Researcher: The target is a putative antibiotic biosynthesis monooxygenase from Microthrixaceae: MIIISGTVSLDPSKADAFHVALEALVTATRAEEGNVSYGFYVDPLEAGTYRIFEEWADQAALDAHMGADHMAAFMGQMGDFGVTGIELHSYQASNKTKFM

The starting binder is a nanobody: EVQLVESGGGLVQPGGSLRLSCAASGFYMVFYTMSWVRQAPGKGLEWIGEIDPFGKTNYNPSLKSLVTISRDNSKNTLYLQMNSLRAEDTATYYCTAEDEIYIGDEERMDYWGQGTTVTVSS

Here is the predicted structure of the unmutated complex.
Amino acid sequence: MIIISGTVSLDPSKADAFHVALEALVTATRAEEGNVSYGFYVDPLEAGTYRIFEEWADQAALDAHMGADHMAAFMGQMGDFGVTGIELHSYQASNKTKFM
Amino acid sequence: EVQLVESGGGLVQPGGSLRLSCAASGFYMVFYTMSWVRQAPGKGLEWIGEIDPFGKTNYNPSLKSLVTISRDNSKNTLYLQMNSLRAEDTATYYCTAEDEIYIGDEERMDYWGQGTTVTVSS
């Protein structure tokens, strides 16, 4: 399993338009084979900052996602939202165990 | 391991056209600023242009009418279309990748390919 975790920061005044674009990306991404979970989550202490968290079954699933049309379309729209930076890290994960 | 591999170089007649490719592996091109740079024999490096993660292109003003940069994220491949080639366009052509929008603590990446040679000769 691969975990993608990080943040994106953007102009808070663009949040409504960003959320519309996110609906398309998230809906399409959650329908991809090998996507276990996918989402953007608001930071209640920093307007315009979103936590990104993704779980992918394997490398092939993640590779297919990064080449997908809905991913490219979303990246093209991000320029309109005043994105100031992105930080993403990849983790190899095993032994996923119920915590609660 | 990161690799950038240029191809499509060769001999072309003046006035001809050529499309170069740069295949990337070990990273996802969609997140990087991808550039083309060339070096004519015995000369310094000349920046041709770039495409950023948002799909915006910027070009060297002196080359803008002659070149087009594009990419195909599904193939992780960058392209350079060159038209109306002249002898002065004879050079080794390199693709480069830079994580310009990365804001984490790790050192920013600057990757270069080995280059592909274009010769414009009658």
């Amino acid at each position: 399993m691969i975990i993608i975790s990080g943040t994106v920061s953007l102009d808070p005044s663009k949040a409504d338009a960003f959320h519309v674009a996110l609906e398309a990306l998230v809906t399409a991404t959650r329908a991809e084979e090998g996507n276990v979970s996918y989402g953007f989550y608001v930071d209640p202490l920093e307007a315009g900052t979103y936590r990104i968290f993704e779980e992918w079954a394997d490398q092939a699933a993640l590779d297919a996602h990064m080449g997908a049309d809905h991913m490219a379309a979303f990246m093209g729209q991000m320029g309109d939202f005043g994105v100031t930076g992105i930080e993403l890290h990849s983790y190899q994960a095993s032994n996923k165990t119920k915590f609660m | 391991e990161v690799q950038l591999v240029e191809s499509g170089g060769g001999l072309v007649q003046p006035g001809g056209s050529l499309r170069l490719s740069c295949a990337a592996s070990g990273f996802y091109m969609v997140f990087y600023t991808m550039s083309w740079v060339r070096q004519a024999p015995g000369k310094g490096l000349e920046w041709i242009g770039e495409i950023d993660p948002f799909g915006k292109t910027n070009y060297n003003p002196s080359l803008k009418s002659l070149v087009t940069i594009s990419r195909d994220n599904s193939k992780n491949t960058l392209y350079l279309q060159m038209n109306s080639l002249r002898a002065e366009d004879t050079a080794t052509y390199y693709c480069t990748a830079e994580d310009e929008i990365y804001i984490g603590d790790e050192e920013r990446m600057d990757y270069w390919g080995q280059g592909t040679t274009v010769t414009v000769s009658s």

With residues numbered sequentially along each chain, not by an antibody scheme, where does it sit?

Modeller: All structures and outcomes here are computed predictions, untested by experiment. The nanobody spans a methionine-rich helical patch and a neighbouring strand. In CDR1, Y28 hydrogen-bonds to target Q59 and D63 and rests against D63 and M66. Binder V30 meets target M75, and binder F31 covers target M66, M71 and M75. F54 in CDR2 lies on target M78 and G79, and framework S74 on target G67.

CDR3 follows the strand. Its I101 and I103 make backbone hydrogen bonds with target I86, its Y102 leans on target E87, and its E106 hydrogen-bonds to target H89 while sitting near the like charge of E87.

Researcher: With that as the working design, what does I103K do?

Modeller: It is predicted to diminish binding. Besides its backbone bond, I103 nestles against target G85 and I86. The mutant cannot be placed reliably, but a charged lysine is plausibly a poor match for that nonpolar stretch.

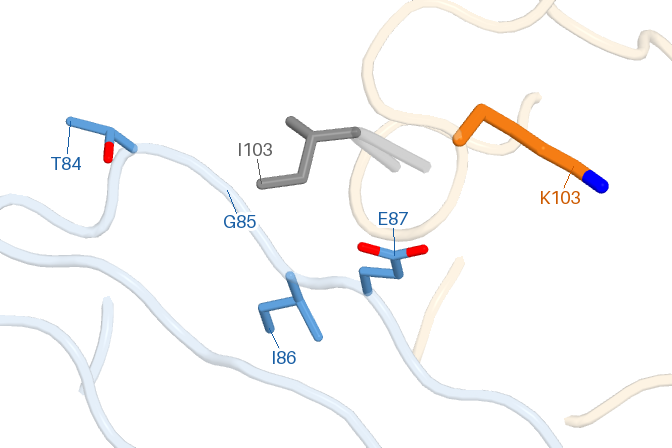
I103K overlaid on the earlier pose near target G85 and I86, with the old side chain gray, the new one orange and target residues blue. In every panel, a dashed line is a polar contact in that particular model; only those that persist from model to model count as bonds in the text.

Researcher: What about Y28V together with F54Y?

Modeller: Predicted binding is far weaker, and no dependable pose emerges. Valine cannot make the tyrosine's hydrogen bonds to target Q59 and D63, while F54Y adds a polar hydroxyl to the ring lying on target M78 and G79. Either mutation could be responsible.

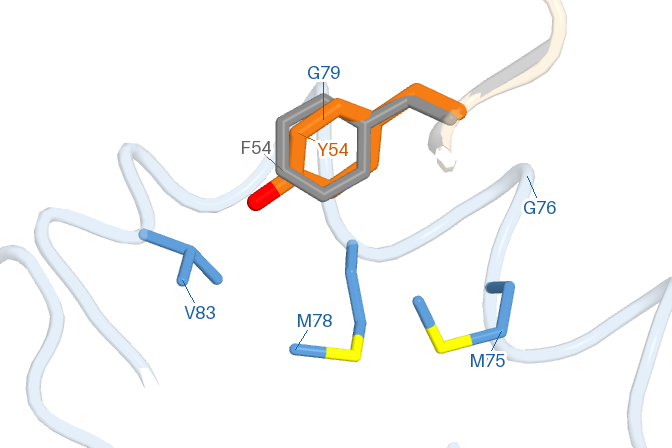
F54Y superimposed on the earlier pose, beside target M75, M78 and G79.

Researcher: And Y28D alone?

Modeller: Computed binding goes down sharply. Aspartate removes the ring that covers target M66 and would put a negative charge near target D63, formerly a hydrogen-bond partner. Lost packing and repulsion are reasonable inferences, though the mutant's placement is uncertain.

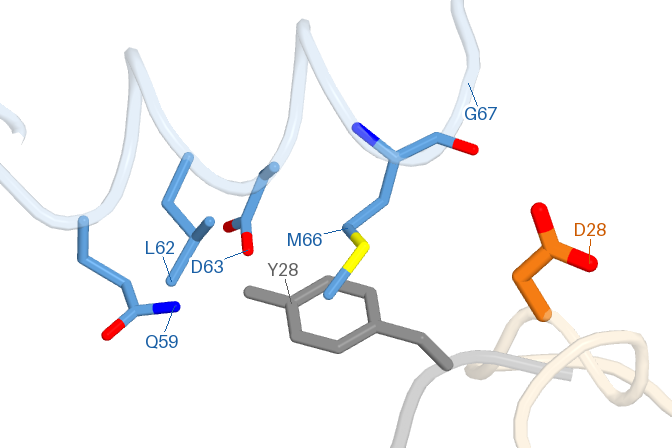
Y28D with target Q59, L62, D63, M66 and G67.

Researcher: How does G104H in CDR3 fare?

Modeller: This mutant is expected to be a much weaker binder. G104 only grazes target E87, so lost contact hardly explains it, and there is no trustworthy new pose. The loop may need a backbone shape that glycine adopts easily, or lack room for a side chain.

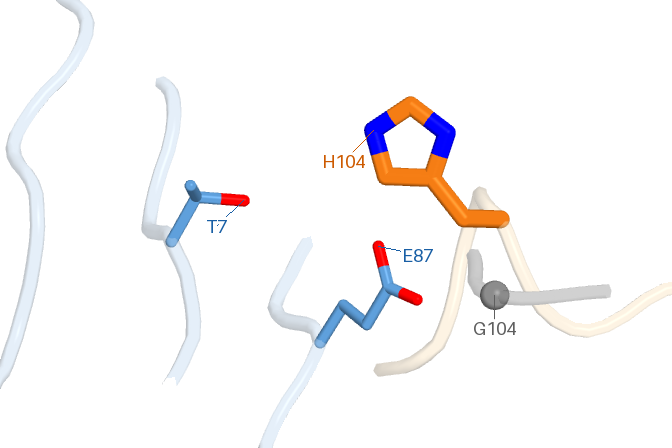
G104H laid over the earlier pose, with target T7 and E87.

Researcher: Suppose F31L is paired with Y102S.

Modeller: The modelled interface deteriorates. Two aromatic rings go at once, one from target M66, M71 and M75, the other from target E87. Where the smaller replacements sit is unresolved, and the loss cannot be assigned to either alone.

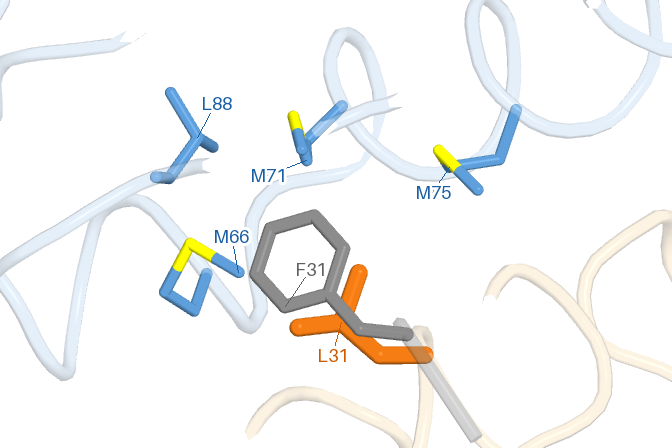
F31L among target M66, M71, M75 and L88.

Researcher: What happens with Y102R?

Modeller: Predicted binding is much weaker. Arginine might look like a partner for target E87, but no reliable pose supports a salt bridge. Tyrosine lies against that glutamate, and its flat ring may matter more here than an opposite charge.

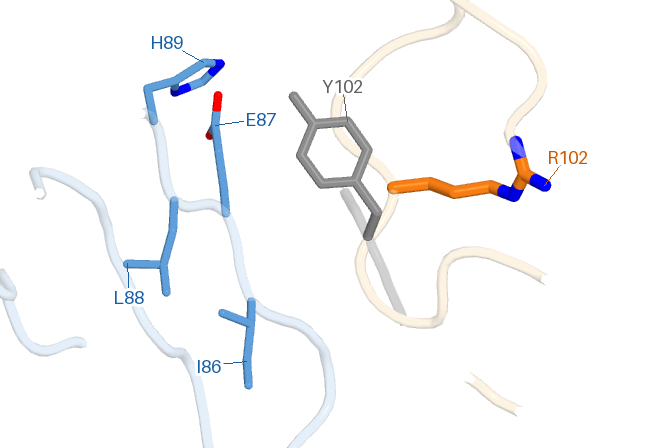
Y102R on the earlier pose, alongside target I86, E87, L88 and H89.

Researcher: And I101L with I103F?

Modeller: Computed binding is about the same, so the working design stays. L101 only brushes target M75 and I86, without the backbone bond. F103 keeps its own bond to target I86 and its contact with G85, but stops packing against I86. Binder E106 no longer sits close to target E87, which may offset those losses.

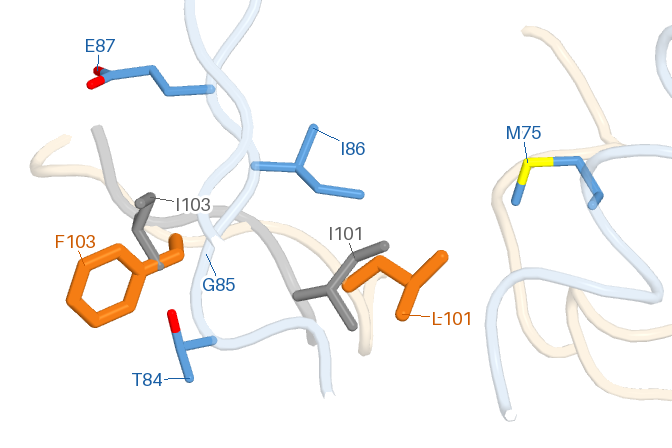
I103F and I101L with target M75 and the strand from T84 to E87.

Researcher: What does Y28V do alongside F54I?

Modeller: The pair is predicted to diminish binding greatly. Branched aliphatic side chains replace both the tyrosine bonded to target Q59 and D63 and the ring on target M78 and G79. The new contacts are uncertain. Every mutant lacking Y28 suggests that it matters, although F54I could contribute here.

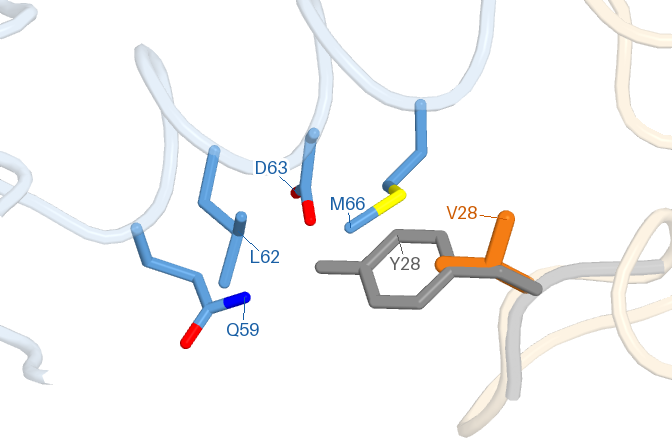
Y28V set onto the earlier pose, near target Q59, L62, D63 and M66.

Researcher: How about D105P in CDR3?

Modeller: The modelled interface improves, and D105P enters the working design. Proline, like the aspartate, only skims target E87. However, it removes a negative charge near that glutamate and may stiffen the loop. Elsewhere, binder E106 loses its close approach to E87, and binder F54 gains contact with target M75. Reduced repulsion is a plausible reason.

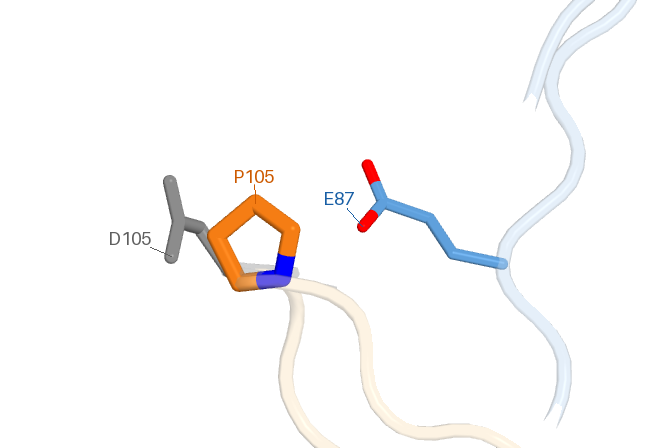
D105P beside target E87.

Researcher: From there, what do F31Q and F54L do?

Modeller: Computed binding falls steeply, leaving no credible pose. In the working design, F31 touches target M66, M71, M75 and L88, while F54 touches target M75, M78 and G79. A polar amide and a smaller leucine probably cover this greasy surface less well, though their effects cannot be separated.

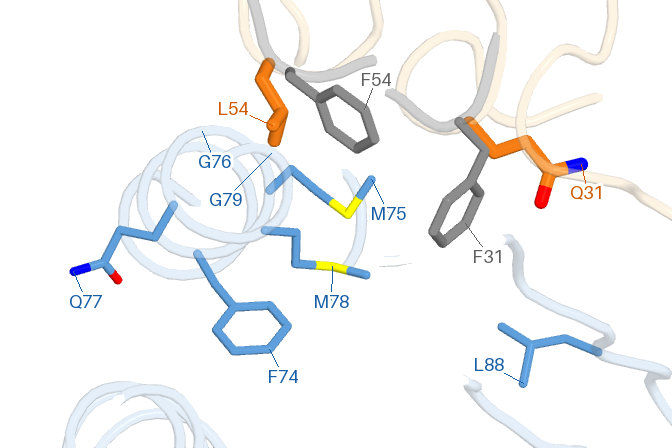
F31Q and F54L overlaid on the earlier pose, with target residues including M75, M78, G79 and L88.

Researcher: And I101L combined with Y102G?

Modeller: That is expected to be a weaker binder. G102 has no lasting contact to replace the ring on target E87. L101 loses the packing and backbone bond with target I86, merely grazing M75. Binder F54, S74 and I103 also lose contact with target M75, G67 and G85, respectively, suggesting a wider loosening.

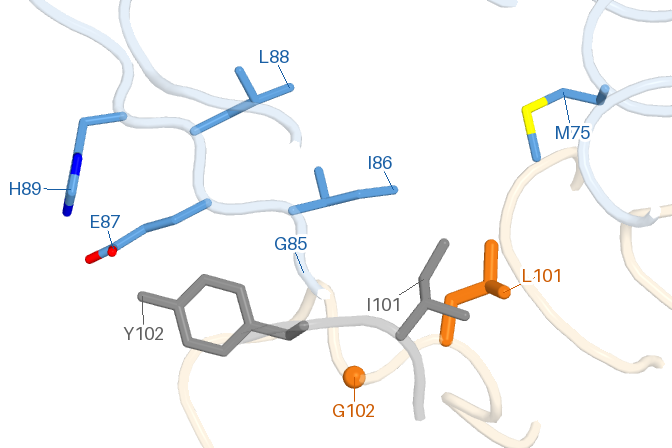
I101L and Y102G with target M75 and the strand from G85 to H89.

Researcher: What about G104S?

Modeller: The modelled interface deteriorates severely. Glycine scarcely touches target E87, and the serine mutant has no well-defined placement. Since small serine and bulky histidine both cost so much, I infer that the loop needs glycine's backbone freedom or its lack of a side chain.

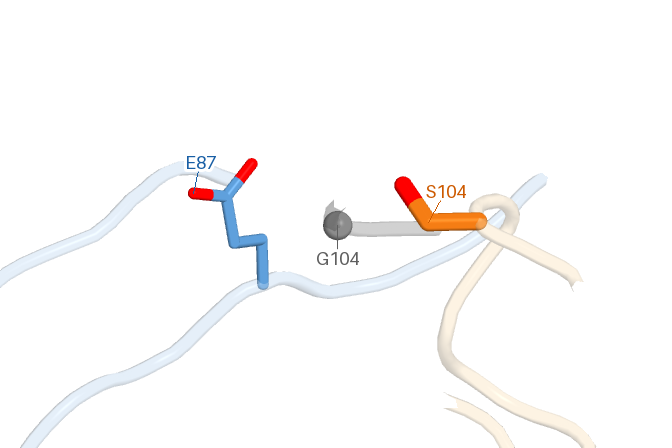
G104S superimposed on the earlier pose, next to target E87.

Researcher: How do V30I and I101L fare together?

Modeller: They are predicted to boost binding, and both are carried forward. With an extra carbon, I30 reaches target M71 as well as M75. Here L101 preserves the packing and backbone bond with target I86. Binder Y28 gains target L62, while binder F54 lets go of M75. Fuller coverage of the methionines by I30 could explain the gain, but no mutant isolates it.

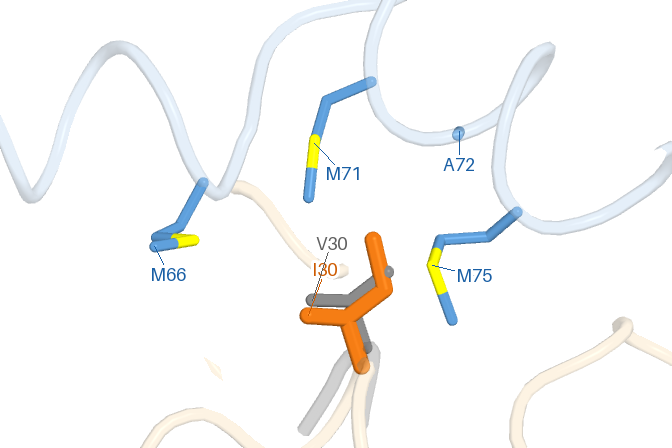
V30I among target M66, M71, A72 and M75.

Researcher: What follows from I30Y with Y102V?

Modeller: Predicted binding is far weaker, with the binder's position in doubt. Tyrosine may be too bulky where I30 fits against target M71 and M75, and valine cannot offer the ring that Y102 lays on target E87. Either or both could matter.

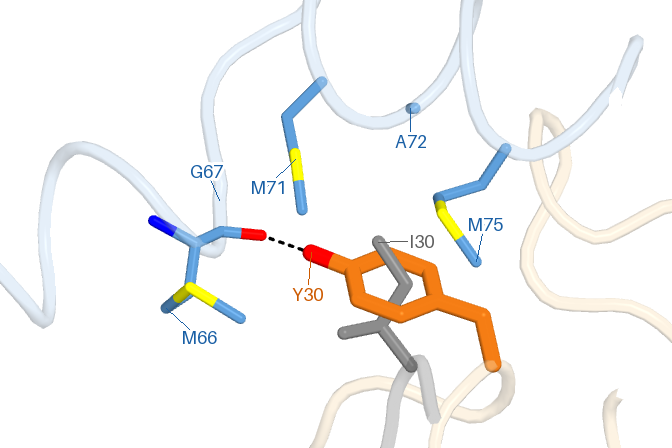
I30Y with target M66, G67, M71, A72 and M75.

Researcher: And F54V by itself?

Modeller: Computed binding goes down. Valine meets target A72 and A73 instead of M78 and G79, and the interface shifts. Binder I30 trades target M75 for M66 and A72, binder P53 picks up M75, and binder Y28 leaves target L62. L101 also loses its backbone bond to target I86. The phenylalanine seems to help hold the whole nanobody in register.

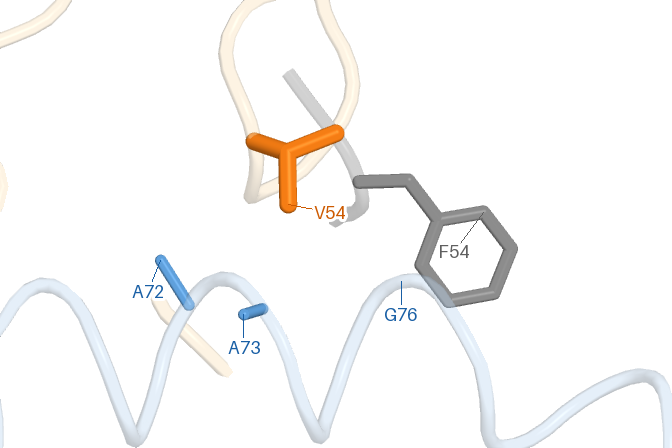
F54V near target A72, A73 and G76, with the old binder laid onto the new pose.

Researcher: What about M29I with F31L in CDR1?

Modeller: This mutant is expected to be a stronger binder and becomes the working design. Neither residue at binder position 29 makes steady contact with the target. L31 keeps target M66 but gives up M71 and M75, which binder I30 still covers while adding target A72. These contacts do not readily explain the gain; the loop may simply settle better. Neither mutation earns the credit alone, but position 31 can do without a ring in this setting.

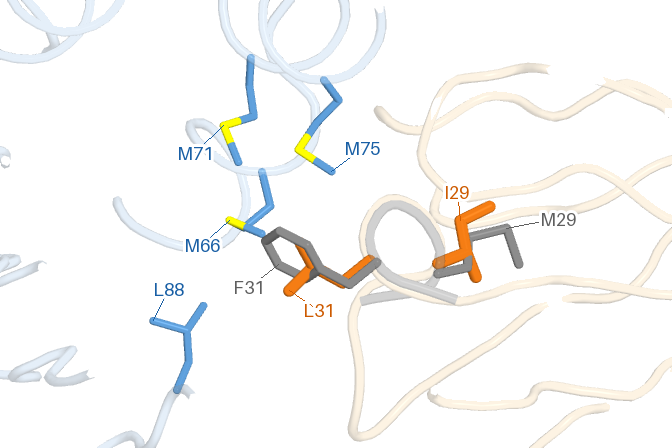
F31L and M29I with target M66, M71, M75 and L88.

Researcher: What does P105R do?

Modeller: It is predicted to diminish binding. Proline lightly touches target E87, whereas arginine finds no stable partner despite its opposite charge. This suggests that proline contributes through loop shape, beyond removing the original acid.

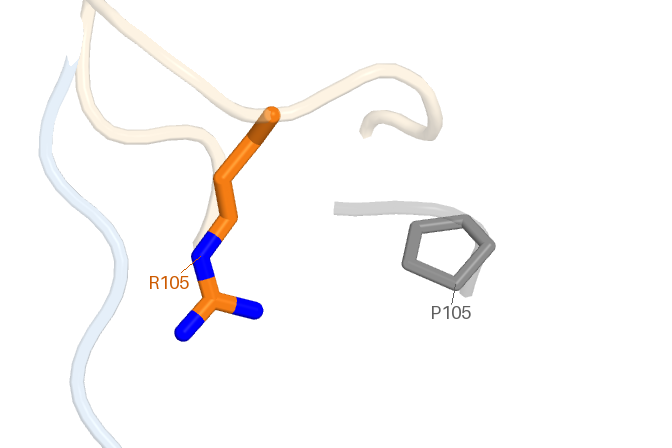
P105R with the old binder laid onto the new pose and no target residue near enough to draw.

Researcher: Which design comes out best overall?

Modeller: The one carrying M29I, V30I, F31L, I101L and D105P. Its predicted binding is far stronger than the starting design's, and its interface is modelled with confidence.

Its sequence is: EVQLVESGGGLVQPGGSLRLSCAASGFYIILYTMSWVRQAPGKGLEWIGEIDPFGKTNYNPSLKSLVTISRDNSKNTLYLQMNSLRAEDTATYYCTAEDELYIGPEERMDYWGQGTTVTVSS

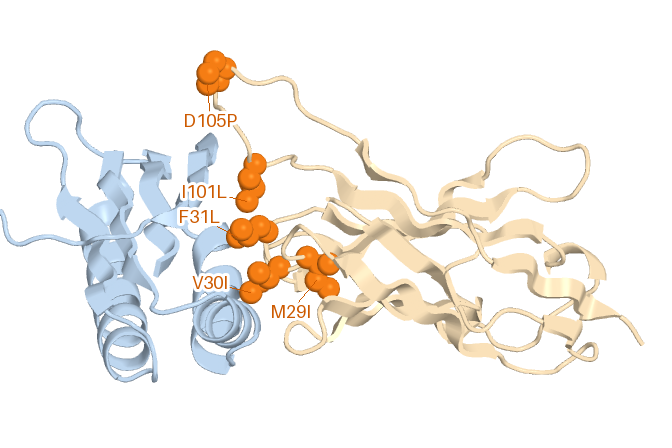
The whole final complex, with the target pale blue, the binder pale orange and side chains that differ from the start as orange spheres.

Researcher: So what does this target want from a binder?

Modeller: On the helices, the predictions favor two aromatic anchors with aliphatic packing between them. Binder Y28 supplies hydrogen bonds to target Q59 and D63 and a ring against L62 and M66, while binder F54 covers target M78 and G79. Isoleucine at binder position 30 fits target M71, A72 and M75, and leucine at 31, introduced with I29, meets target M66.

Along the strand, they favor hydrophobic residues at binder positions 101 and 103, with backbones bonded to target I86, and tyrosine at 102 against target E87. Binder E106 keeps its hydrogen bond to target H89. Glycine at 104 and proline at 105 appear to shape the loop.

The changes to avoid are replacing binder Y28, F54 or Y102, adding a side chain at 104, and putting positive charge at 102, 103 or 105, even with target E87 nearby. Close nonpolar fit and preserved backbone pairing are what the predictions favor.